Antibody Fv variants against a Plantactinospora flavin reductase

The binder covered a surface of the Plantactinospora flavin reductase made mostly of loops, with a few helical residues alongside. Arginines were plentiful there, interspersed with prolines, cysteines and other small residues. All structures described here were computed, and effects on binding were inferred from the modelled interfaces rather than measured.

Target sequence: MYGPHARFRPHTPARPSFRCRTCGAPWPCQPARLGLLRAYRDNRIGLLVYLASQLQHALQDLPTTDPRELSARIVYWLPRSRPP

Starting Fv: VH: QVQLVQSGAEVKKPGSSVKVSCKASGYTFSSHVIHWVRQAPGQGLEWMGEITPGDGYTDYNQRFKGRVTITADESTSTAYMELSSLRSEDTAVYYCARLKGRASSDEPIWGQGTLVTVSS VL: DIVMTQTPLSLSVTPGQPASISCRSSQSLEDDDGDSLLHWYLQKPGQSPQLLIYEASNRASGVPDRFSGSGSGTDFTLKISRVEAEDVGVYYCMQLLFLPFTFGQGTKLEIK

Predicted starting complex, target first:
């Protein structure tokens, strides 16, 4: 994702808390969301596959959290778009 | 400057509700989790719950399930904690806080605390 | 819930002498990066808690170097190399790995 000469702190989920490794907020944090939208701007299916795999991990890590809330947070935050 | 400013002290009767406000300034409110922590007189700290203001996601300590509601208003940069069905054991100082993140620029801050006294 | 147990619950220290506070968690606080999600706070009389140490061993901004944290997993220690009068207050450890987040009972530090 980042170039070899840049210093970046990744906004990826730490386990088992499923909070951002960098900022500590429940993942995906705002920087993670923006980064994912930019990285996958031409590949929505790839983004959905990635987020689905992360949802599976979150369900394993957070078994007491309502799965519908996890789904909304991890997958359904994505902006919708429709051709006119 | 970065600060969290809370509403003033309250005296409440058992069975009523209290809503404490926490106004943030000096940083982007939607980008940081706000936590609520209480401290009964002469006692330790107890985490009550959290909200991520940007998406409204909340987590609650199950000890308070059904009695605590945490909300945020992005237009005023203010978080709220409401505790219902008050009992004398709920007499405490209530804090809002932004906790330390791992980024070097993420500095923690605590509100000044709000004393809520529950008495007949 | 993760139980955090502090010892001692009270300390009385002569100025200039060291102090050591222990915190033990009921299960590991280590995440998959190998970091221990354990913070130390000081609450001075009449004040809000203030962060001293984050992630077991990292000193927070503006905290004097006489404060140090160590440990990993379930056993953690806060050390003050030379206690000063301004260090009076209650020290808390806090775990931030699993909800609900939990604090130790507190250790009250007083000057002899």

Residues are numbered sequentially along each chain, not by an antibody scheme, and binder residues are labelled heavy or light. In the starting model, heavy Glu50 formed a salt bridge with target Arg19, while light Asp32 and Asp33 paired with target Arg21. Heavy Arg102 and Ala103 made backbone hydrogen bonds with target Thr22, and light Leu97 and Phe98 lay against target Pro16. Each variant was made from the best design so far, the incumbent, and compared with it.

1. Heavy p.Asp55Gln and heavy p.Asp106Ile were made together. Heavy Asp55, in CDR-H2, had formed a salt bridge with target Arg33, and heavy Asp106, in CDR-H3, had only grazed target Cys23. The pair was predicted to strengthen binding, and the variant became the incumbent. The glutamine lay against target Arg33 and hydrogen-bonded to the backbone of target Pro28, while the isoleucine settled against target Cys23. These contacts may have outweighed the lost salt bridge, although neither substitution could be credited alone.

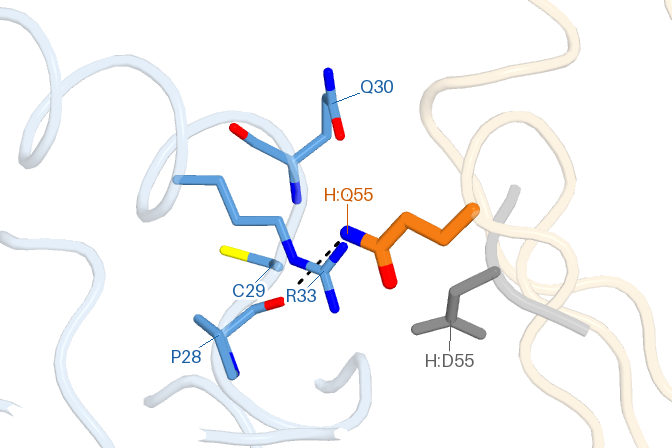
Heavy p.Asp55Gln, with the old side chain in gray, the new one in orange, and target Pro28, Cys29, Gln30 and Arg33 in blue. These views use one predicted model apiece and draw its polar contacts as dashes; the description keeps to bonds found in a majority of the models.

2. Heavy p.Tyr57Glu was combined with light p.Asp33Glu. The CDR-H2 tyrosine had rested on target Pro26 and Arg73, and the CDR-L1 aspartate had paired with target Arg21. Binding was predicted to weaken, so the incumbent stayed. Heavy Glu57 formed salt bridges with target Arg33 and Arg73, light Glu33 did so with target Arg9 and Arg21, and light Phe98 reached target Leu62. Charged groups pay a price for shedding water, so the added ion pairs may not have compensated for the missing aromatic ring.

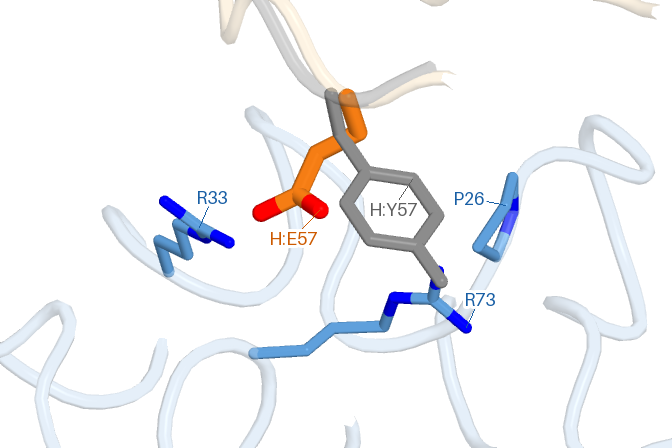
Heavy p.Tyr57Glu with target Pro26, Arg33 and Arg73.

3. Light p.Asp33Ser and light p.Phe101Val replaced the aspartate paired with target Arg21 and a CDR-L3 ring that lay against target Arg19. The variant was predicted to weaken binding and was dropped. The serine hardly reached target Arg21, the valine made no lasting contact, and heavy Arg102 lost its backbone hydrogen bond with target Thr22. The loss of charge, of packing or of both could have been responsible.

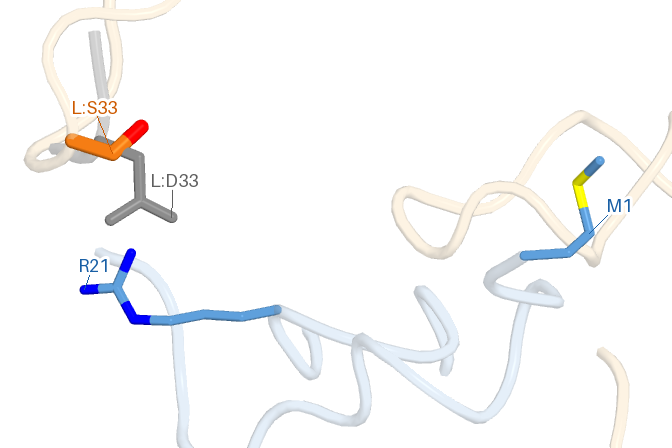
Light p.Asp33Ser with target Met1 and Arg21.

4. Heavy p.Val33Ile lengthened a CDR-H1 side chain that sat against target Ala25. This was predicted to weaken binding greatly, and valine was retained. The isoleucine still met target Ala25, but heavy Ile106 came away from target Cys23. The fit may have been so close that even an extra carbon disturbed neighbouring packing.

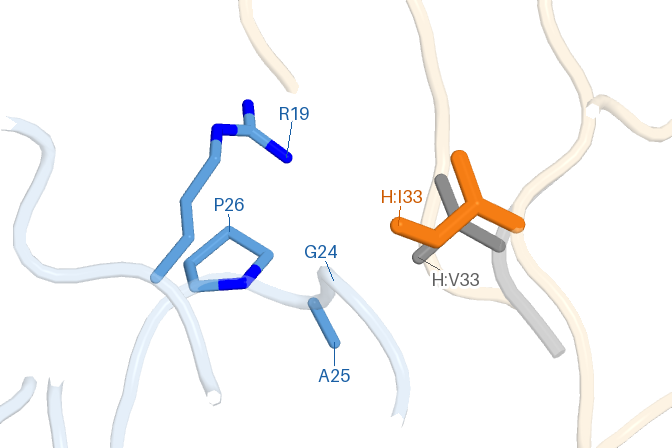
Heavy p.Val33Ile with target Arg19, Gly24, Ala25 and Pro26.

5. Heavy p.Gln55Trp was paired with light p.Leu99Trp. The glutamine had engaged target Arg33 and the backbone of target Pro28, whereas the CDR-L3 leucine had only brushed target Arg19. Predicted binding weakened sharply, and both were discarded. The Fv could not be placed reliably on the target, so no new contacts could be assigned. Crowding by either bulky ring was a possible cause.

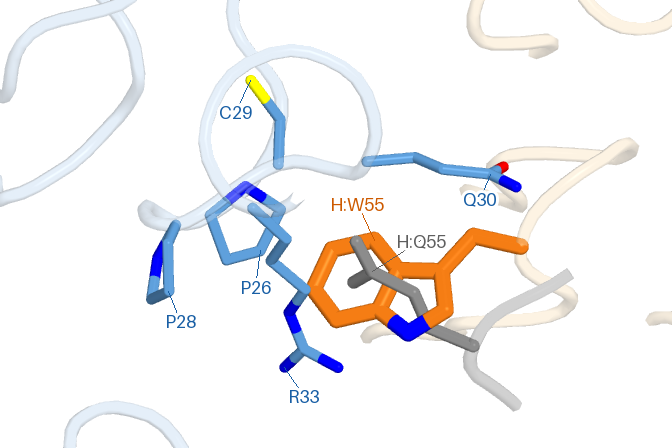
Heavy p.Gln55Trp with target Pro26, Pro28, Cys29, Gln30 and Arg33.

6. Heavy p.Ser104Arg changed a CDR-H3 serine that had no consistent contact with the target. Predicted binding was essentially unchanged, and the incumbent stood. The arginine found no stable partner either, which suggested that its charge remained in solvent.

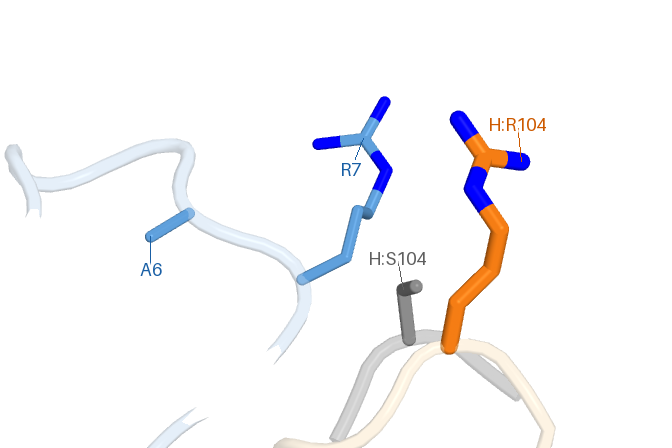
Heavy p.Ser104Arg with target Ala6 and Arg7.

7. Heavy p.Ser104Ile put a branched hydrophobic residue in place of the same unengaged serine. It was predicted to leave binding about the same and was not adopted. The isoleucine made no persistent contact, probably because no nonpolar target surface lay within easy reach.

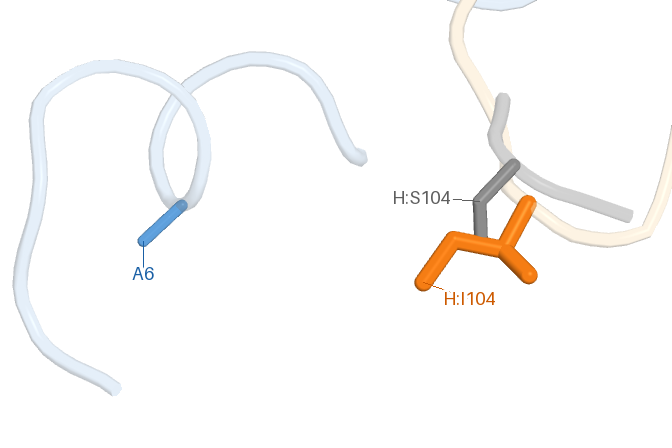
Heavy p.Ser104Ile with target Ala6.

8. Heavy p.Ser104Thr added a methyl group to that free serine while keeping its hydroxyl. Computed binding hardly moved, and serine stayed. The threonine also failed to engage the target, as would be expected at a position outside the working interface.

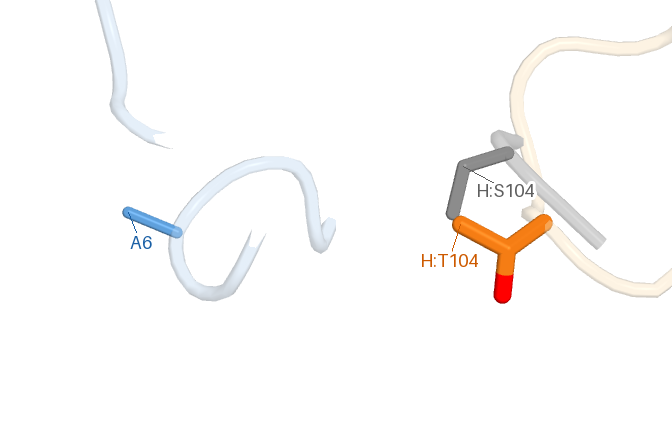
Heavy p.Ser104Thr with target Ala6.

9. Light p.Phe101Leu exchanged the ring lying on target Arg19 for an aliphatic side chain. The substitution was predicted to weaken binding and was set aside. The leucine kept no regular contact with the target. Hydrophobicity alone thus seemed insufficient, and the reach and flat face of phenylalanine probably suited the arginine better.

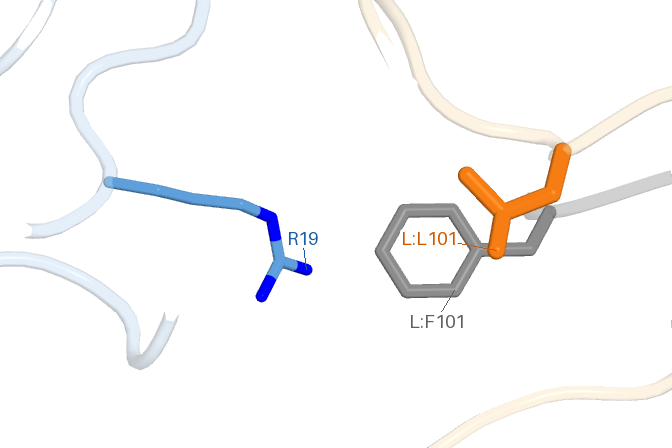
Light p.Phe101Leu with target Arg19.

10. Heavy p.Arg102Glu and light p.Phe101Asp introduced acidic side chains. The CDR-H3 arginine had lain along target Arg21 and Thr22, hydrogen-bonding to their backbones, and the phenylalanine had covered target Arg19. The combination was predicted to weaken binding severely and was rejected. No dependable binding arrangement emerged. Any attraction to the basic surface presumably failed to replace the original packing, but there were no contacts to confirm this.

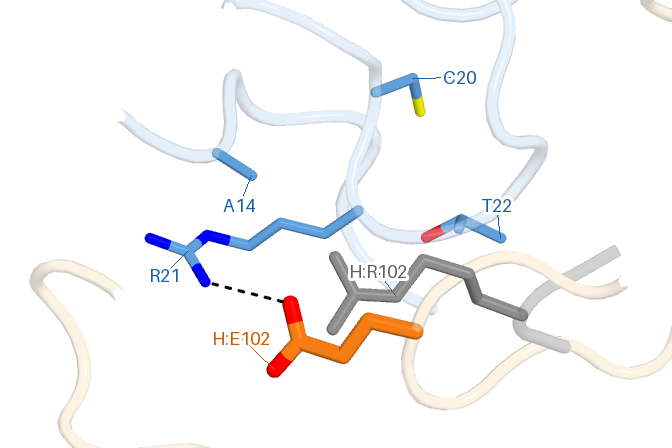
Heavy p.Arg102Glu with target Ala14, Cys20, Arg21 and Thr22.

11. Heavy p.Ser104Ala removed the hydroxyl from the serine that lacked a target partner. The predicted effect on binding was neutral, leaving the incumbent in place. The alanine only skimmed target Met1. With arginine, isoleucine and threonine faring alike, side-chain identity appeared to matter little here.

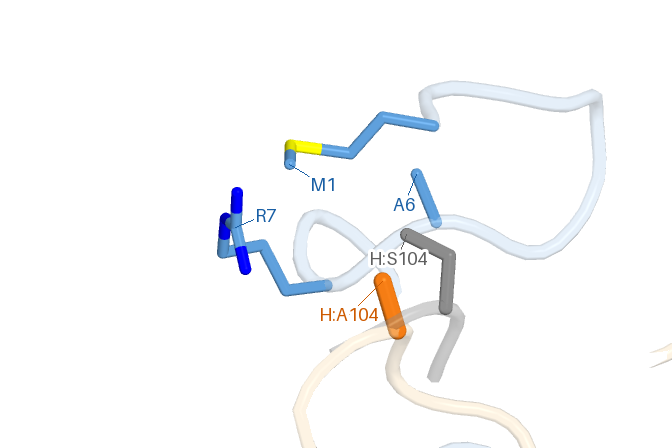
Heavy p.Ser104Ala with target Met1, Ala6 and Arg7.

12. Heavy p.Gln55Glu came with heavy p.Ala103Pro. The glutamine had touched target Arg33 and bonded to the backbone of target Pro28, and the CDR-H3 alanine had shared a backbone hydrogen bond with target Thr22. Together they were predicted to weaken binding, and neither was kept. The glutamate still lay against target Arg33 but lost the bond to target Pro28. The proline scarcely met target Thr22, and heavy Arg102 lost its packing and backbone bond there. Either change could have contributed, since glutamate lacks glutamine's hydrogen-bond donor and proline has no backbone NH.

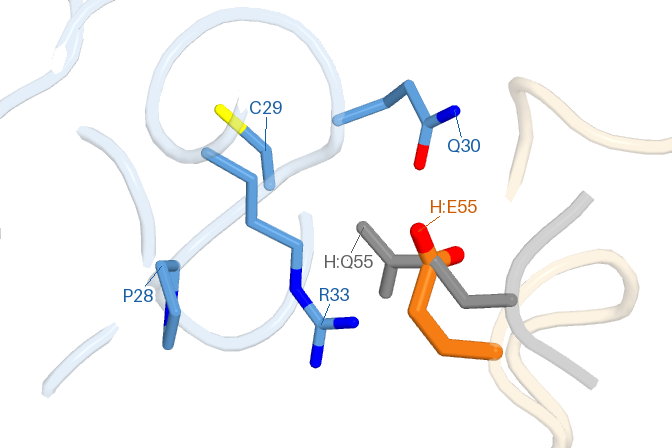
Heavy p.Gln55Glu with target Pro28, Cys29, Gln30 and Arg33.

13. Light p.Asp31Tyr altered a CDR-L1 residue in marginal contact with target Ala14, Arg15 and Pro16. Binding was predicted to weaken substantially, so aspartate remained. The modelled complex was too uncertain for contacts to explain the result. The ring may have lacked room, or the aspartate may have helped to shape its loop.

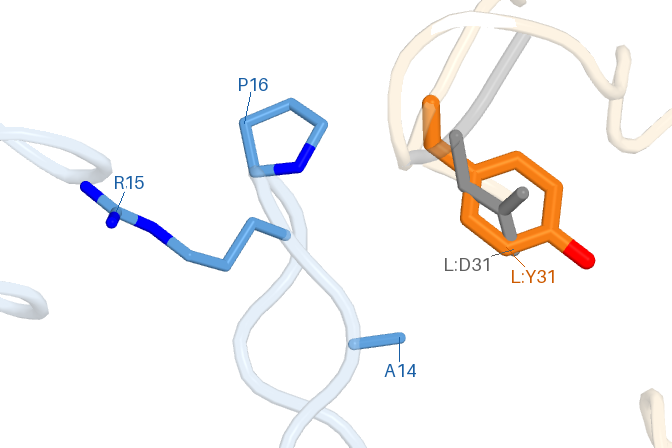
Light p.Asp31Tyr with target Ala14, Arg15 and Pro16.

14. Heavy p.Val33Phe and light p.Phe101Glu replaced the residues resting on target Ala25 and Arg19, respectively. A large weakening of binding was predicted, and the incumbent held. The Fv had no well-defined position on the target. The result fitted the earlier costs of enlarging heavy Val33 and removing the light Phe101 ring, though the effects could not be separated.

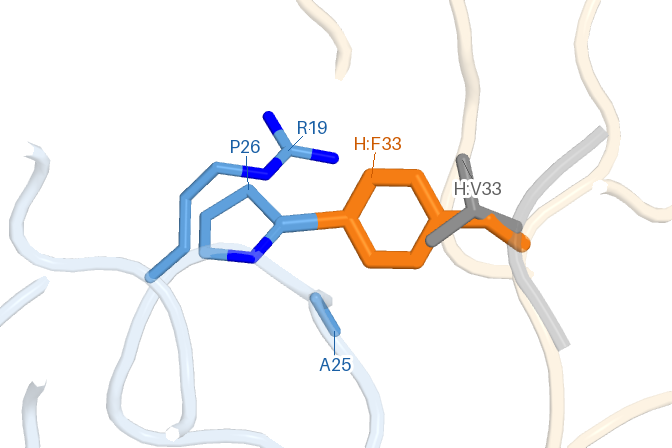
Heavy p.Val33Phe with target Arg19, Ala25 and Pro26.

15. Heavy p.Thr52Val swapped a hydroxyl for a methyl group on a CDR-H2 residue that just reached target Pro26. It was predicted to strengthen binding and was carried into the new incumbent. The valine packed against target Pro26, heavy Gln55 gained a hydrogen bond to target Arg33, and light Phe98 met target Leu62. A nonpolar side chain of similar size probably matched the proline ring better without crowding it.

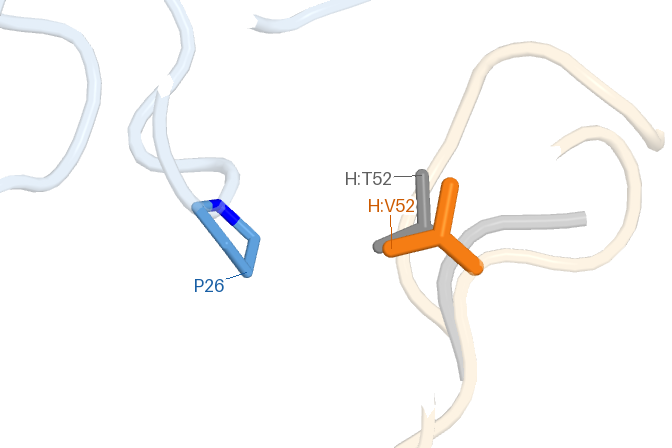
Heavy p.Thr52Val with target Pro26.

16. Heavy p.Gly101Leu added a side chain in CDR-H3, where glycine had made glancing contact with target Thr22 and Cys23. Binding was predicted to strengthen, and this variant became the incumbent. The leucine lay against target Gly24, and heavy Arg102 gained packing on target Cys23 and Gly24. In exchange, heavy Gln55 and Arg102 lost their hydrogen bonds to the backbones of target Pro28 and Thr22, respectively, and heavy Ile106 left target Cys23. Covering the backbone around the target glycine apparently outweighed those losses.

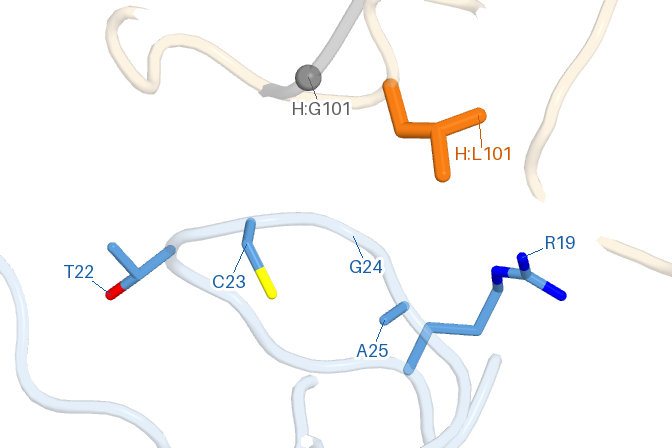
Heavy p.Gly101Leu with target Arg19, Thr22, Cys23, Gly24 and Ala25.

Variant 16 was the best design overall, carrying heavy p.Thr52Val, p.Asp55Gln, p.Gly101Leu and p.Asp106Ile with an unchanged light chain. It was predicted to bind far more strongly than the starting Fv, and its interface was modelled with confidence.

Final Fv: VH: QVQLVQSGAEVKKPGSSVKVSCKASGYTFSSHVIHWVRQAPGQGLEWMGEIVPGQGYTDYNQRFKGRVTITADESTSTAYMELSSLRSEDTAVYYCARLKLRASSIEPIWGQGTLVTVSS VL: DIVMTQTPLSLSVTPGQPASISCRSSQSLEDDDGDSLLHWYLQKPGQSPQLLIYEASNRASGVPDRFSGSGSGTDFTLKISRVEAEDVGVYYCMQLLFLPFTFGQGTKLEIK

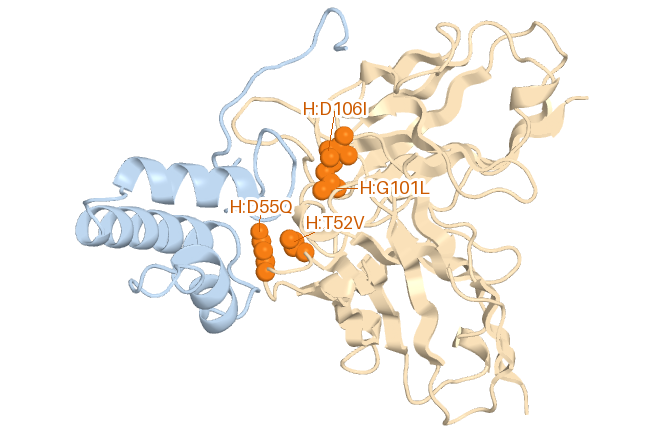
The whole final complex, with the target in pale blue, the binder in pale orange and the side chains that differ from the start as orange spheres.

For this target, the predictions favored closely fitted nonpolar residues over the target loop from Gly24 to Pro26: heavy Leu101 on the glycine, heavy Val33 on the alanine, and heavy Val52 and Tyr57 on the proline. A neutral amide suited heavy position 55, where glutamine ended up hydrogen-bonded to target Gln30 and Arg33. Heavy Arg102 lay along target Arg21 to Gly24 despite the like charge of nearby target Arg9.

On the light chain, the predictions favored an aromatic ring at position 101 against target Arg19, with light Phe98 covering target Pro16 and Leu62. The best model also kept an acidic CDR-L1, in which light Asp32, Asp33 and Asp35 between them paired with target Arg7, Arg9 and Arg21, while heavy Glu50 paired with target Arg19.

The predictions argued against enlarging heavy Val33, placing tyrosine at light position 31 or giving up the light Phe101 ring, and they offered no gain at heavy position 104. Tryptophans at heavy 55 and light 99, proline at heavy 103 and additional acidic residues all appeared in variants with weaker predicted binding, though never as lone substitutions. Even on this arginine-rich surface, the predicted gains came with better packing rather than more negative charge.